# Side-chain substitutions in a minibinder against an Ltp family lipoprotein

The target, an Ltp family lipoprotein from Bacillota (possibly a single domain of it): MQEKALHDDSVSVEYINALIKGIEYAKEMNMSKQRVYDQLSSDYGEQFSQDAAAWAVAHMSDIDWNANALAKAKFYRDDMHMSNNRVYQQLTSDYGERFTKEEADYAMAHIDSAD

The starting design, an 84-residue minibinder: NNNSENLPPSEVKKDHAQLKKLLAKAKKGEVTKGEVKEIVDLAVKYAKKLDPKHITQLESVYKYHKGMMTKKQKDKLYAVILGE

Structure prediction before any mutation:
Amino acid sequence: MQEKALHDDSVSVEYINALIKGIEYAKEMNMSKQRVYDQLSSDYGEQFSQDAAAWAVAHMSDIDWNANALAKAKFYRDDMHMSNNRVYQQLTSDYGERFTKEEADYAMAHIDSAD
Amino acid sequence: NNNSENLPPSEVKKDHAQLKKLLAKAKKGEVTKGEVKEIVDLAVKYAKKLDPKHITQLESVYKYHKGMMTKKQKDKLYAVILGE
């Protein structure tokens, strides 16, 4: 799905560029899917159209969103010394990381495990 | 606090370009203590207008350059990162 979309000649360049940038943000900055959308479509971000940003995040099938949530959870607990409850709140908050409940649950379940 | 809300557009544009430059230097490990202070000052000045990319870059500064910050600077950056 992701790789096929990147090479689809019938998709506009704006949509492809949004997908390329979205993949970079997710992989390099551990963003949630929703924060990638926000970054792609924001007046302070990449300023892609909302349709292009929505299409892009829908096609990011190779991103491990659970791993991103876990990486952010470890940062908040280990580098900012937050309690587990506050980490969970920061992961799921609309003003924070905006991970899904399922992604945050995964992160907290694995926060002490190798991998 | 709306510190940046009434600033001239040219000042806002210049400050964001400077923040972008400083954050790139921080990623490379090429920042001085003075430049880290400038990052913190700009982060506070624009706390309500930072996009997710900028917040994530500030998290990295907090993690990798905290030894270059005073306690007050660390507390300020902590609050910006959490949206407080």

The site spanned two stretches of the target. One presented Y25, M29, R35 and Q39 on helices, with M31 and Y44 in loops. The other offered a hydrophobic patch of F75, Y76, M80 and M82, alongside the charged or polar K72, D79, R86, Q90 and E97. The starting binder met the first stretch with the beginning of helix 3 and the loop before it, and the second with more of helix 3, helix 4 and its last residue.

All structures and outcomes were computed rather than measured, with each substitution judged from the predicted interface. Every trial was made from, and compared with, the best design up to that point, called the parent.

## Trial 1: Y78->P

Y78->P, in binder helix 4, was strongly disfavored by the calculation. Proline still touched target M80, as tyrosine had, but elsewhere binder K49 lost its hydrogen bond and packing with target Y44. Proline lacks the backbone NH that a helix relies on, so it may have disturbed helix 4 and the seating of the binder.

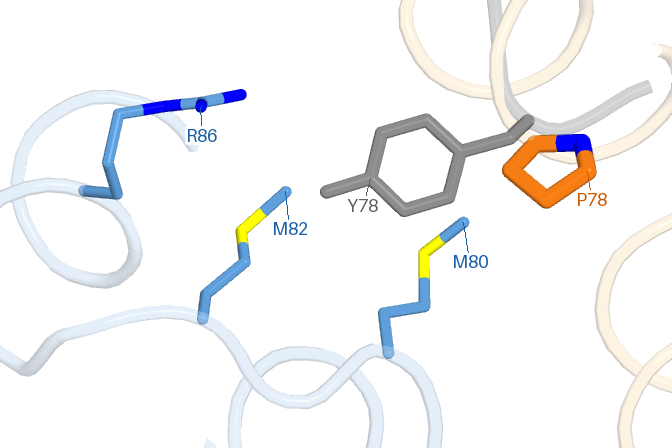
Binder Y78->P near target M80, M82 and R86, with the old side chain in gray, the new one in orange and target residues in blue. Dashes in these pictures mark polar contacts in a single prediction; the text counts only contacts that most of the models share.

## Trial 2: E59->I

In helix 3, E59->I was predicted to destabilize the complex greatly. The glutamate had formed a salt bridge with target K72 and a hydrogen bond with Y76, resting against F75 and near the like charge of E97. Isoleucine touched the aromatic rings but offered nothing to the polar groups, which probably accounted for the cost. Contacts also shifted around target Y44, where binder V12 and H16 replaced K49, and binder D51 moved its hydrogen bond from target Q39 to S42.

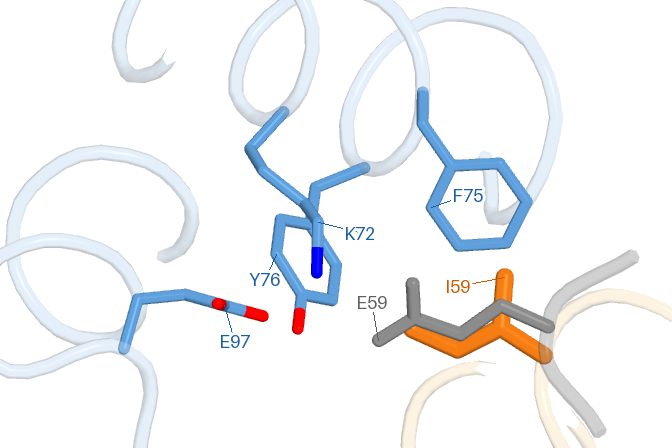
Binder E59->I with target K72, F75, Y76 and E97.

## Trial 3: Y78->L

Predicted affinity decreased sharply with Y78->L. Leucine kept the contact with target M80, while binder T56 lost its hydrogen bond to target K72. Because leucine suits a helix well, helix breaking could not be a general explanation for losses at this position, and the local contacts did not supply another.

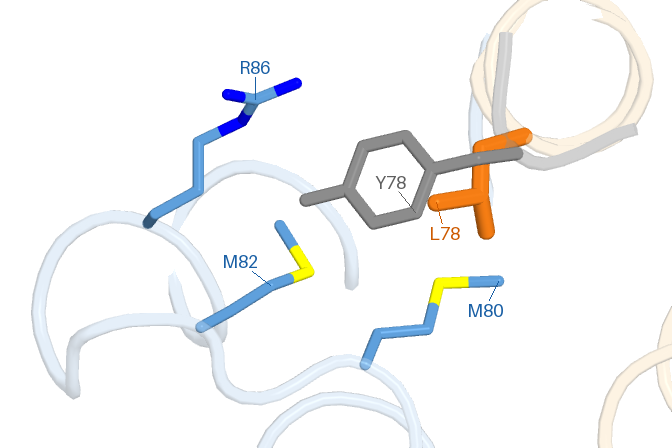
Binder Y78->L beside target M80, M82 and R86.

## Trial 4: T56->Y and E59->Y

The calculation strongly disfavored the helix 3 pair T56->Y and E59->Y. In the parent, both residues had made polar contacts with target K72, and T56 also lay against target M29. The variant could not be placed reliably on the target, so its contacts were unknown. Bulky rings a helical turn apart may have crowded the interface, but neither could be blamed alone.

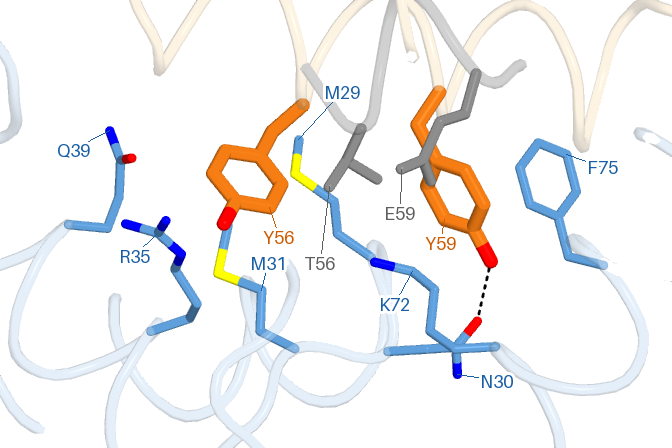
Binder T56->Y and E59->Y, shown with target M29, M31, R35, Q39, K72 and F75.

## Trial 5: K63->A and L82->K

Combining K63->A in helix 3 with L82->K in helix 4 was expected to hurt. Binder K63 had formed a salt bridge with target D79, and binder L82 had nestled among target Y76, M80, M82 and Q90. The variant docked differently, with the alanine against target F75 and Y76 and the new lysine hydrogen-bonded to the backbone of target M80. Losing either the ion pair or the hydrophobic packing could have been responsible.

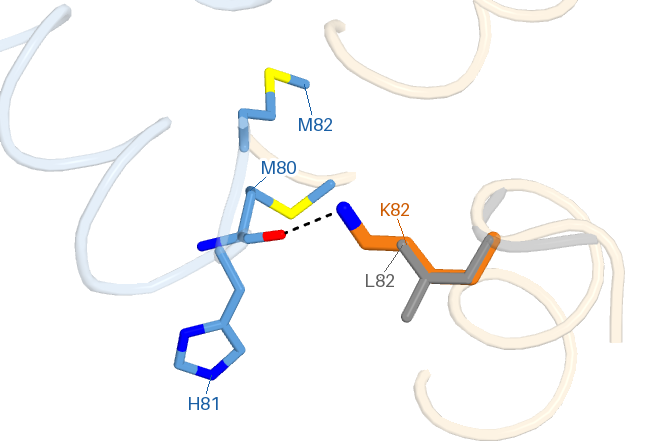
Binder L82->K near target M80, H81 and M82, with the old binder superimposed on the new pose.

## Trial 6: K53->T and I55->L

K53->T with I55->L, both early in helix 3, brought a large decrease in predicted affinity. The long lysine side chain had lain across target Y25 and M29, with its backbone hydrogen-bonded to target Q39. Threonine kept M29 and a bond to Q39 but did not reach Y25, and binder K49 and D51 came away from target Y44. Position 55 had no persistent target contact in either form, though it could have acted through the binder's own packing.

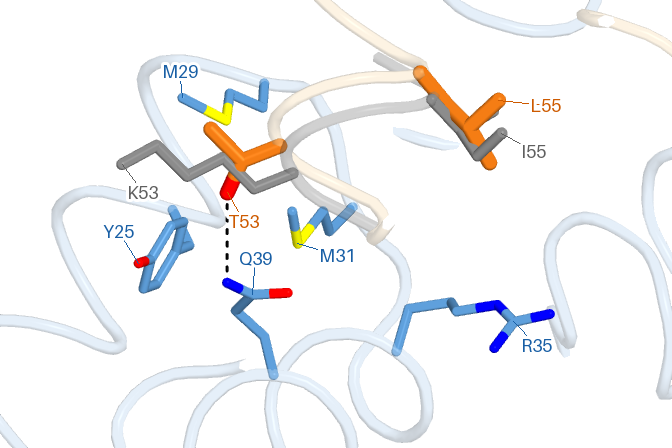
Binder K53->T and I55->L with target Y25, M29, M31, R35 and Q39.

## Trial 7: D51->T

D51->T, in the loop before helix 3, was predicted to stabilize the complex and was carried forward. Like aspartate, threonine hydrogen-bonded to target Q39 and lay against target Y44, although it no longer packed against Q39. No added contact at this position explained the gain. A neutral side chain may have been cheaper to shield from water beside an aromatic ring than a carboxylate.

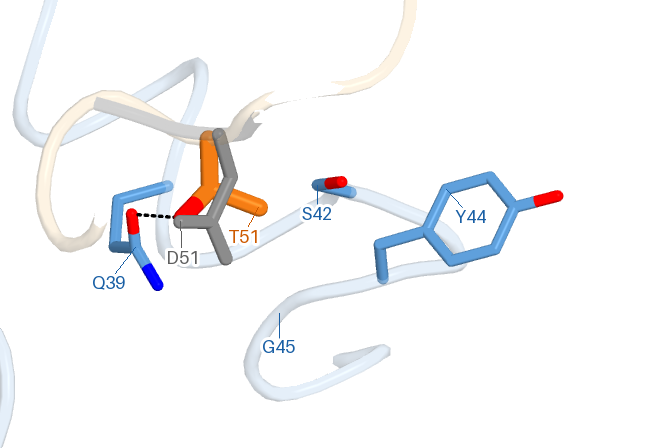
Binder D51->T beside target Q39, S42, Y44 and G45.

## Trial 8: Q57->N and E59->K

On the new parent, the helix 3 substitutions Q57->N and E59->K were expected to hurt badly. Position 57 only grazed target M29 before and after. Lysine at 59 kept contact with target F75 and Y76 and formed a salt bridge with E97, but it now put a positive charge beside target K72. Hydrogen bonds from binder T56 to target K72 and from binder K66 to the backbone of target D79 disappeared. Reversing the charge seemed to trade one repulsion for another, although its effect was not separated from that of Q57->N.

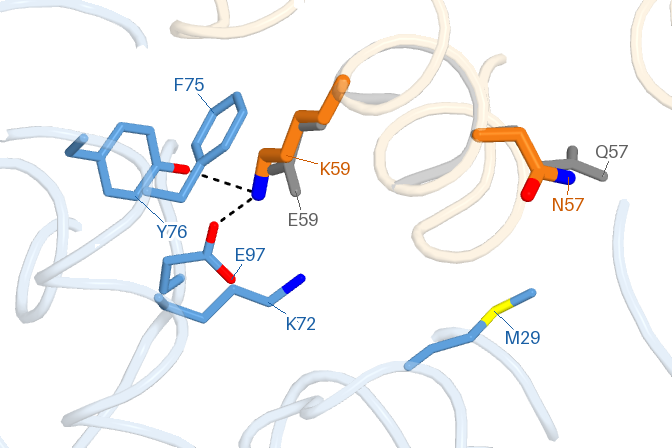
Binder Q57->N and E59->K with target M29, K72, F75, Y76 and E97.

## Trial 9: T56->M

T56->M in helix 3 was disfavored by the calculation. Methionine preserved the packing against target M29 but gave up threonine's hydrogen bond to target K72. This suggested that the position benefited from both features of threonine, a small nonpolar surface and a hydroxyl.

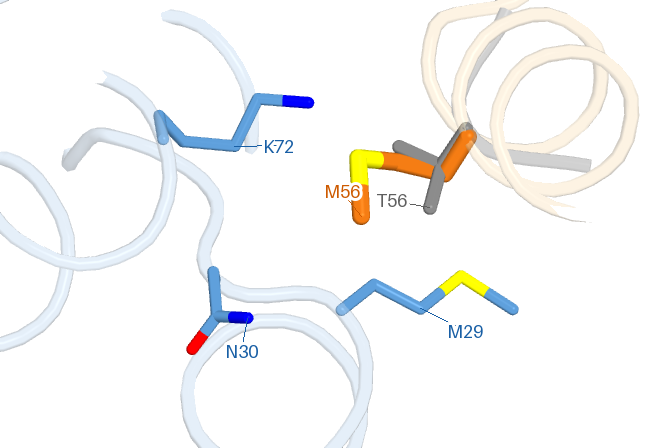
Binder T56->M near target M29, N30 and K72.

## Trial 10: E59->Q

Predicted affinity increased with E59->Q, which became part of the parent. Glutamine stayed against target F75 and hydrogen-bonded to target K72, Y76 and E97. The salt bridge to K72 was gone, but so was the like-charge approach to E97.

An amide both donates and accepts hydrogen bonds, so it can serve a lysine and a glutamate at once. That reading fitted the other variants here: isoleucine could bond to neither, glutamate and lysine each faced a like charge, and tyrosine may have been too large.

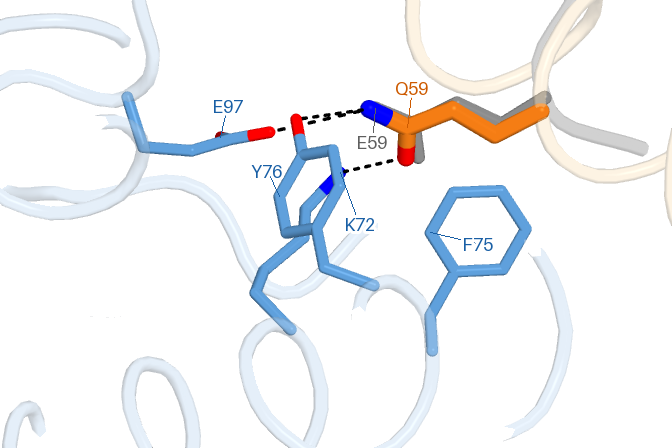
Binder E59->Q among target K72, F75, Y76 and E97.

## Trial 11: Y46->N and Y78->A

Y46->N in helix 2 together with Y78->A in helix 4 was favored by the calculation, and both were kept. Position 46 made no lasting target contact before or after. Alanine at 78 only brushed target M80, where tyrosine had packed, and binder I81 also lost M80, while binder Y62 gained contact with target F75.

The helices may have settled slightly differently, but the contacts did not clearly explain the gain. Proline and leucine at 78 had fared poorly on an earlier parent, and neither new substitution was tried alone, so the credit belonged to the pair.

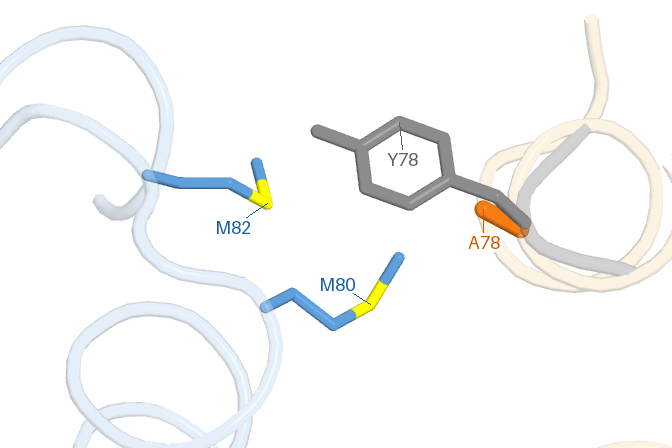
Binder Y78->A beside target M80 and M82.

## Trial 12: E84->S

At the binder's last residue, E84->S left predicted affinity about the same, and the parent was retained. Serine lost the salt bridge to target R86 and found no regular partner. An ion pair at a mobile chain end often contributes little, because water competes for both charges.

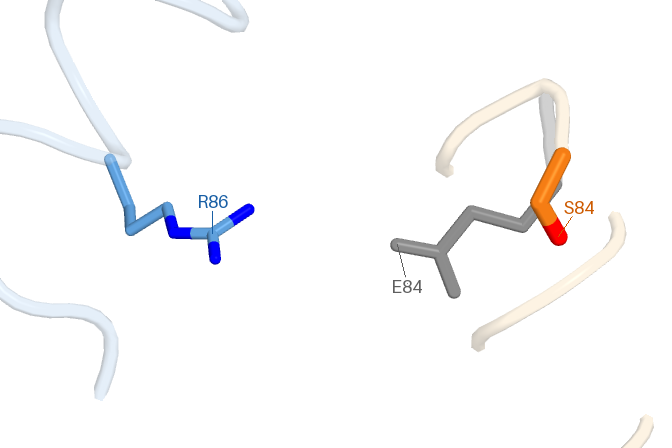
Binder E84->S with target R86.

## Trial 13: P9->L

P9->L in helix 1 was expected neither to help nor to hurt, and was not kept. Proline had only skimmed target Y44, whereas leucine packed against it. Other binder residues already met that ring, so further coverage may have had little to add.

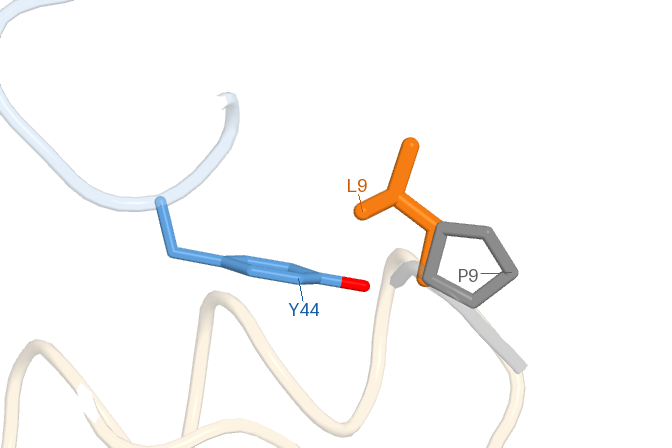
Binder P9->L beside target Y44.

## Trial 14: E84->Q

The calculation was indifferent to E84->Q, leaving the parent unchanged. Glutamine matched glutamate in length but did not maintain contact with target R86. Together with the serine variant, this suggested that the terminal salt bridge was dispensable.

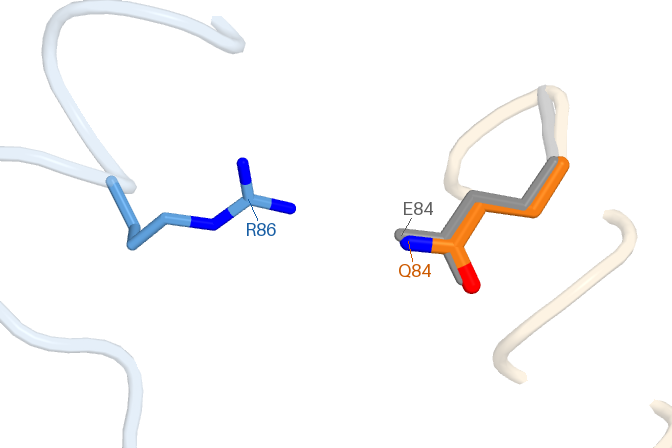
Binder E84->Q with target R86.

## Trial 15: Q57->S

Q57->S in helix 3 made no appreciable difference to the predicted stability of the complex and was not adopted. In this parent glutamine rested against target M29, which the shorter serine hardly reached. The contact was probably peripheral, since binder K53 and T56 also covered that methionine.

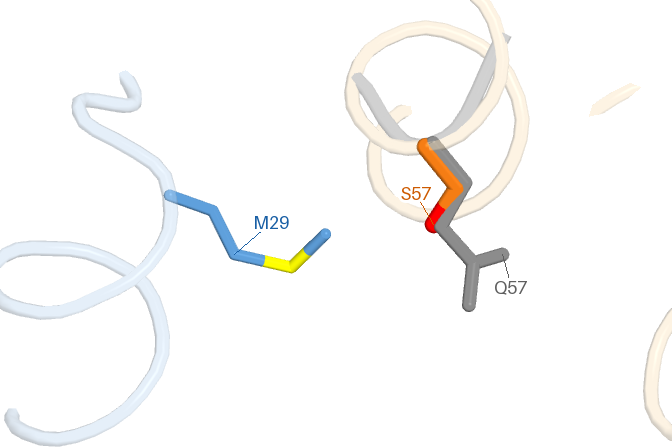
Binder Q57->S near target M29.

## Trial 16: Y62->F

Predicted affinity held steady with Y62->F in helix 3, so tyrosine stayed. Either ring lay against target F75 and M80. The hydroxyl therefore appeared unimportant, with the ring supplying whatever this position contributed.

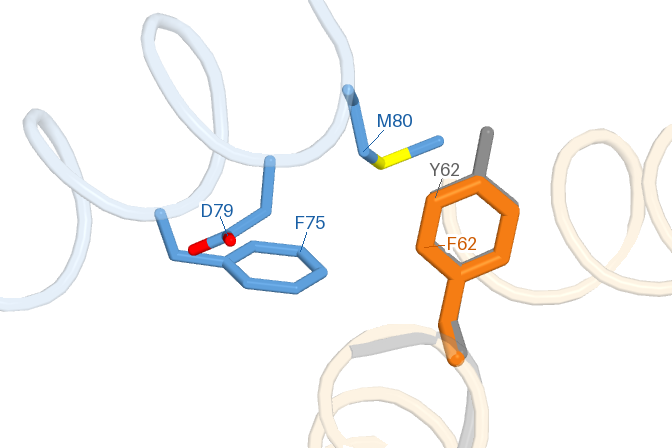
Binder Y62->F with target F75, D79 and M80.

## Trial 17: Y62->R and L82->R

Y62->R in helix 3 plus L82->R in helix 4 was predicted to destabilize the complex, and neither was kept. Arginine at 62 retained target F75 but lost M80. Arginine at 82 still touched target M82 and made a backbone hydrogen bond to target Q90, but it lost Y76 and M80 and approached the like charge of R86. Binder I81 picked up target Y76 and M80, while binder K63 lost its salt bridge to target D79. Charged side chains probably suited this hydrophobic patch poorly, though their separate costs were unknown.

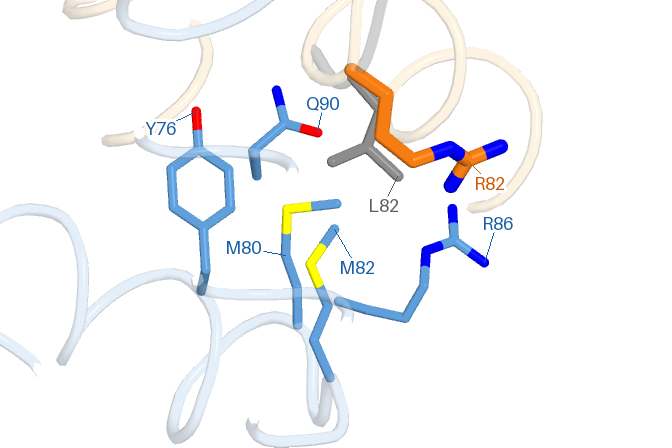
Binder L82->R among target Y76, M80, M82, R86 and Q90.

## The design with Y46->N, D51->T, E59->Q and Y78->A

The best design came from trial 11 and was strongly favored over the start, with a confidently predicted interface.

Its sequence: NNNSENLPPSEVKKDHAQLKKLLAKAKKGEVTKGEVKEIVDLAVKNAKKLTPKHITQLQSVYKYHKGMMTKKQKDKLAAVILGE

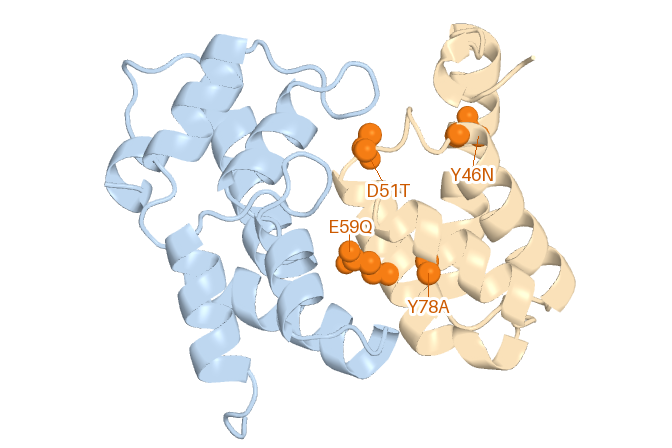
The final complex, with the target in pale blue, the binder in pale orange and side chains that differ from the start as orange spheres.

## What the predictions favored

The clearest preference was at binder position 59, where a neutral amide could bond to target K72, Y76 and E97 while resting on F75. Variants with a charged or hydrophobic residue there all ranked lower, though some carried another substitution. Threonine was preferred to aspartate at binder 51, against target Q39 and Y44, and to methionine at binder 56, between target M29 and K72. At each of these positions, the favored side chain combined packing with uncharged hydrogen bonding.

The target's hydrophobic patch was best served by an aromatic ring at binder 62 and leucine at 82. The best design also kept binder K53 across target Y25 and M29, and binder K63 paired with target D79. The case for keeping these rested on paired substitutions, and binder P52, against target M31, R35 and Q39, was never varied. Alanine at binder 78 was supported only together with asparagine at 46, while positions 9, 57 and 84 tolerated the changes tried.

The predictions argued against proline or leucine at binder 78, tyrosines at both 56 and 59, and combinations that put a positive charge at 82.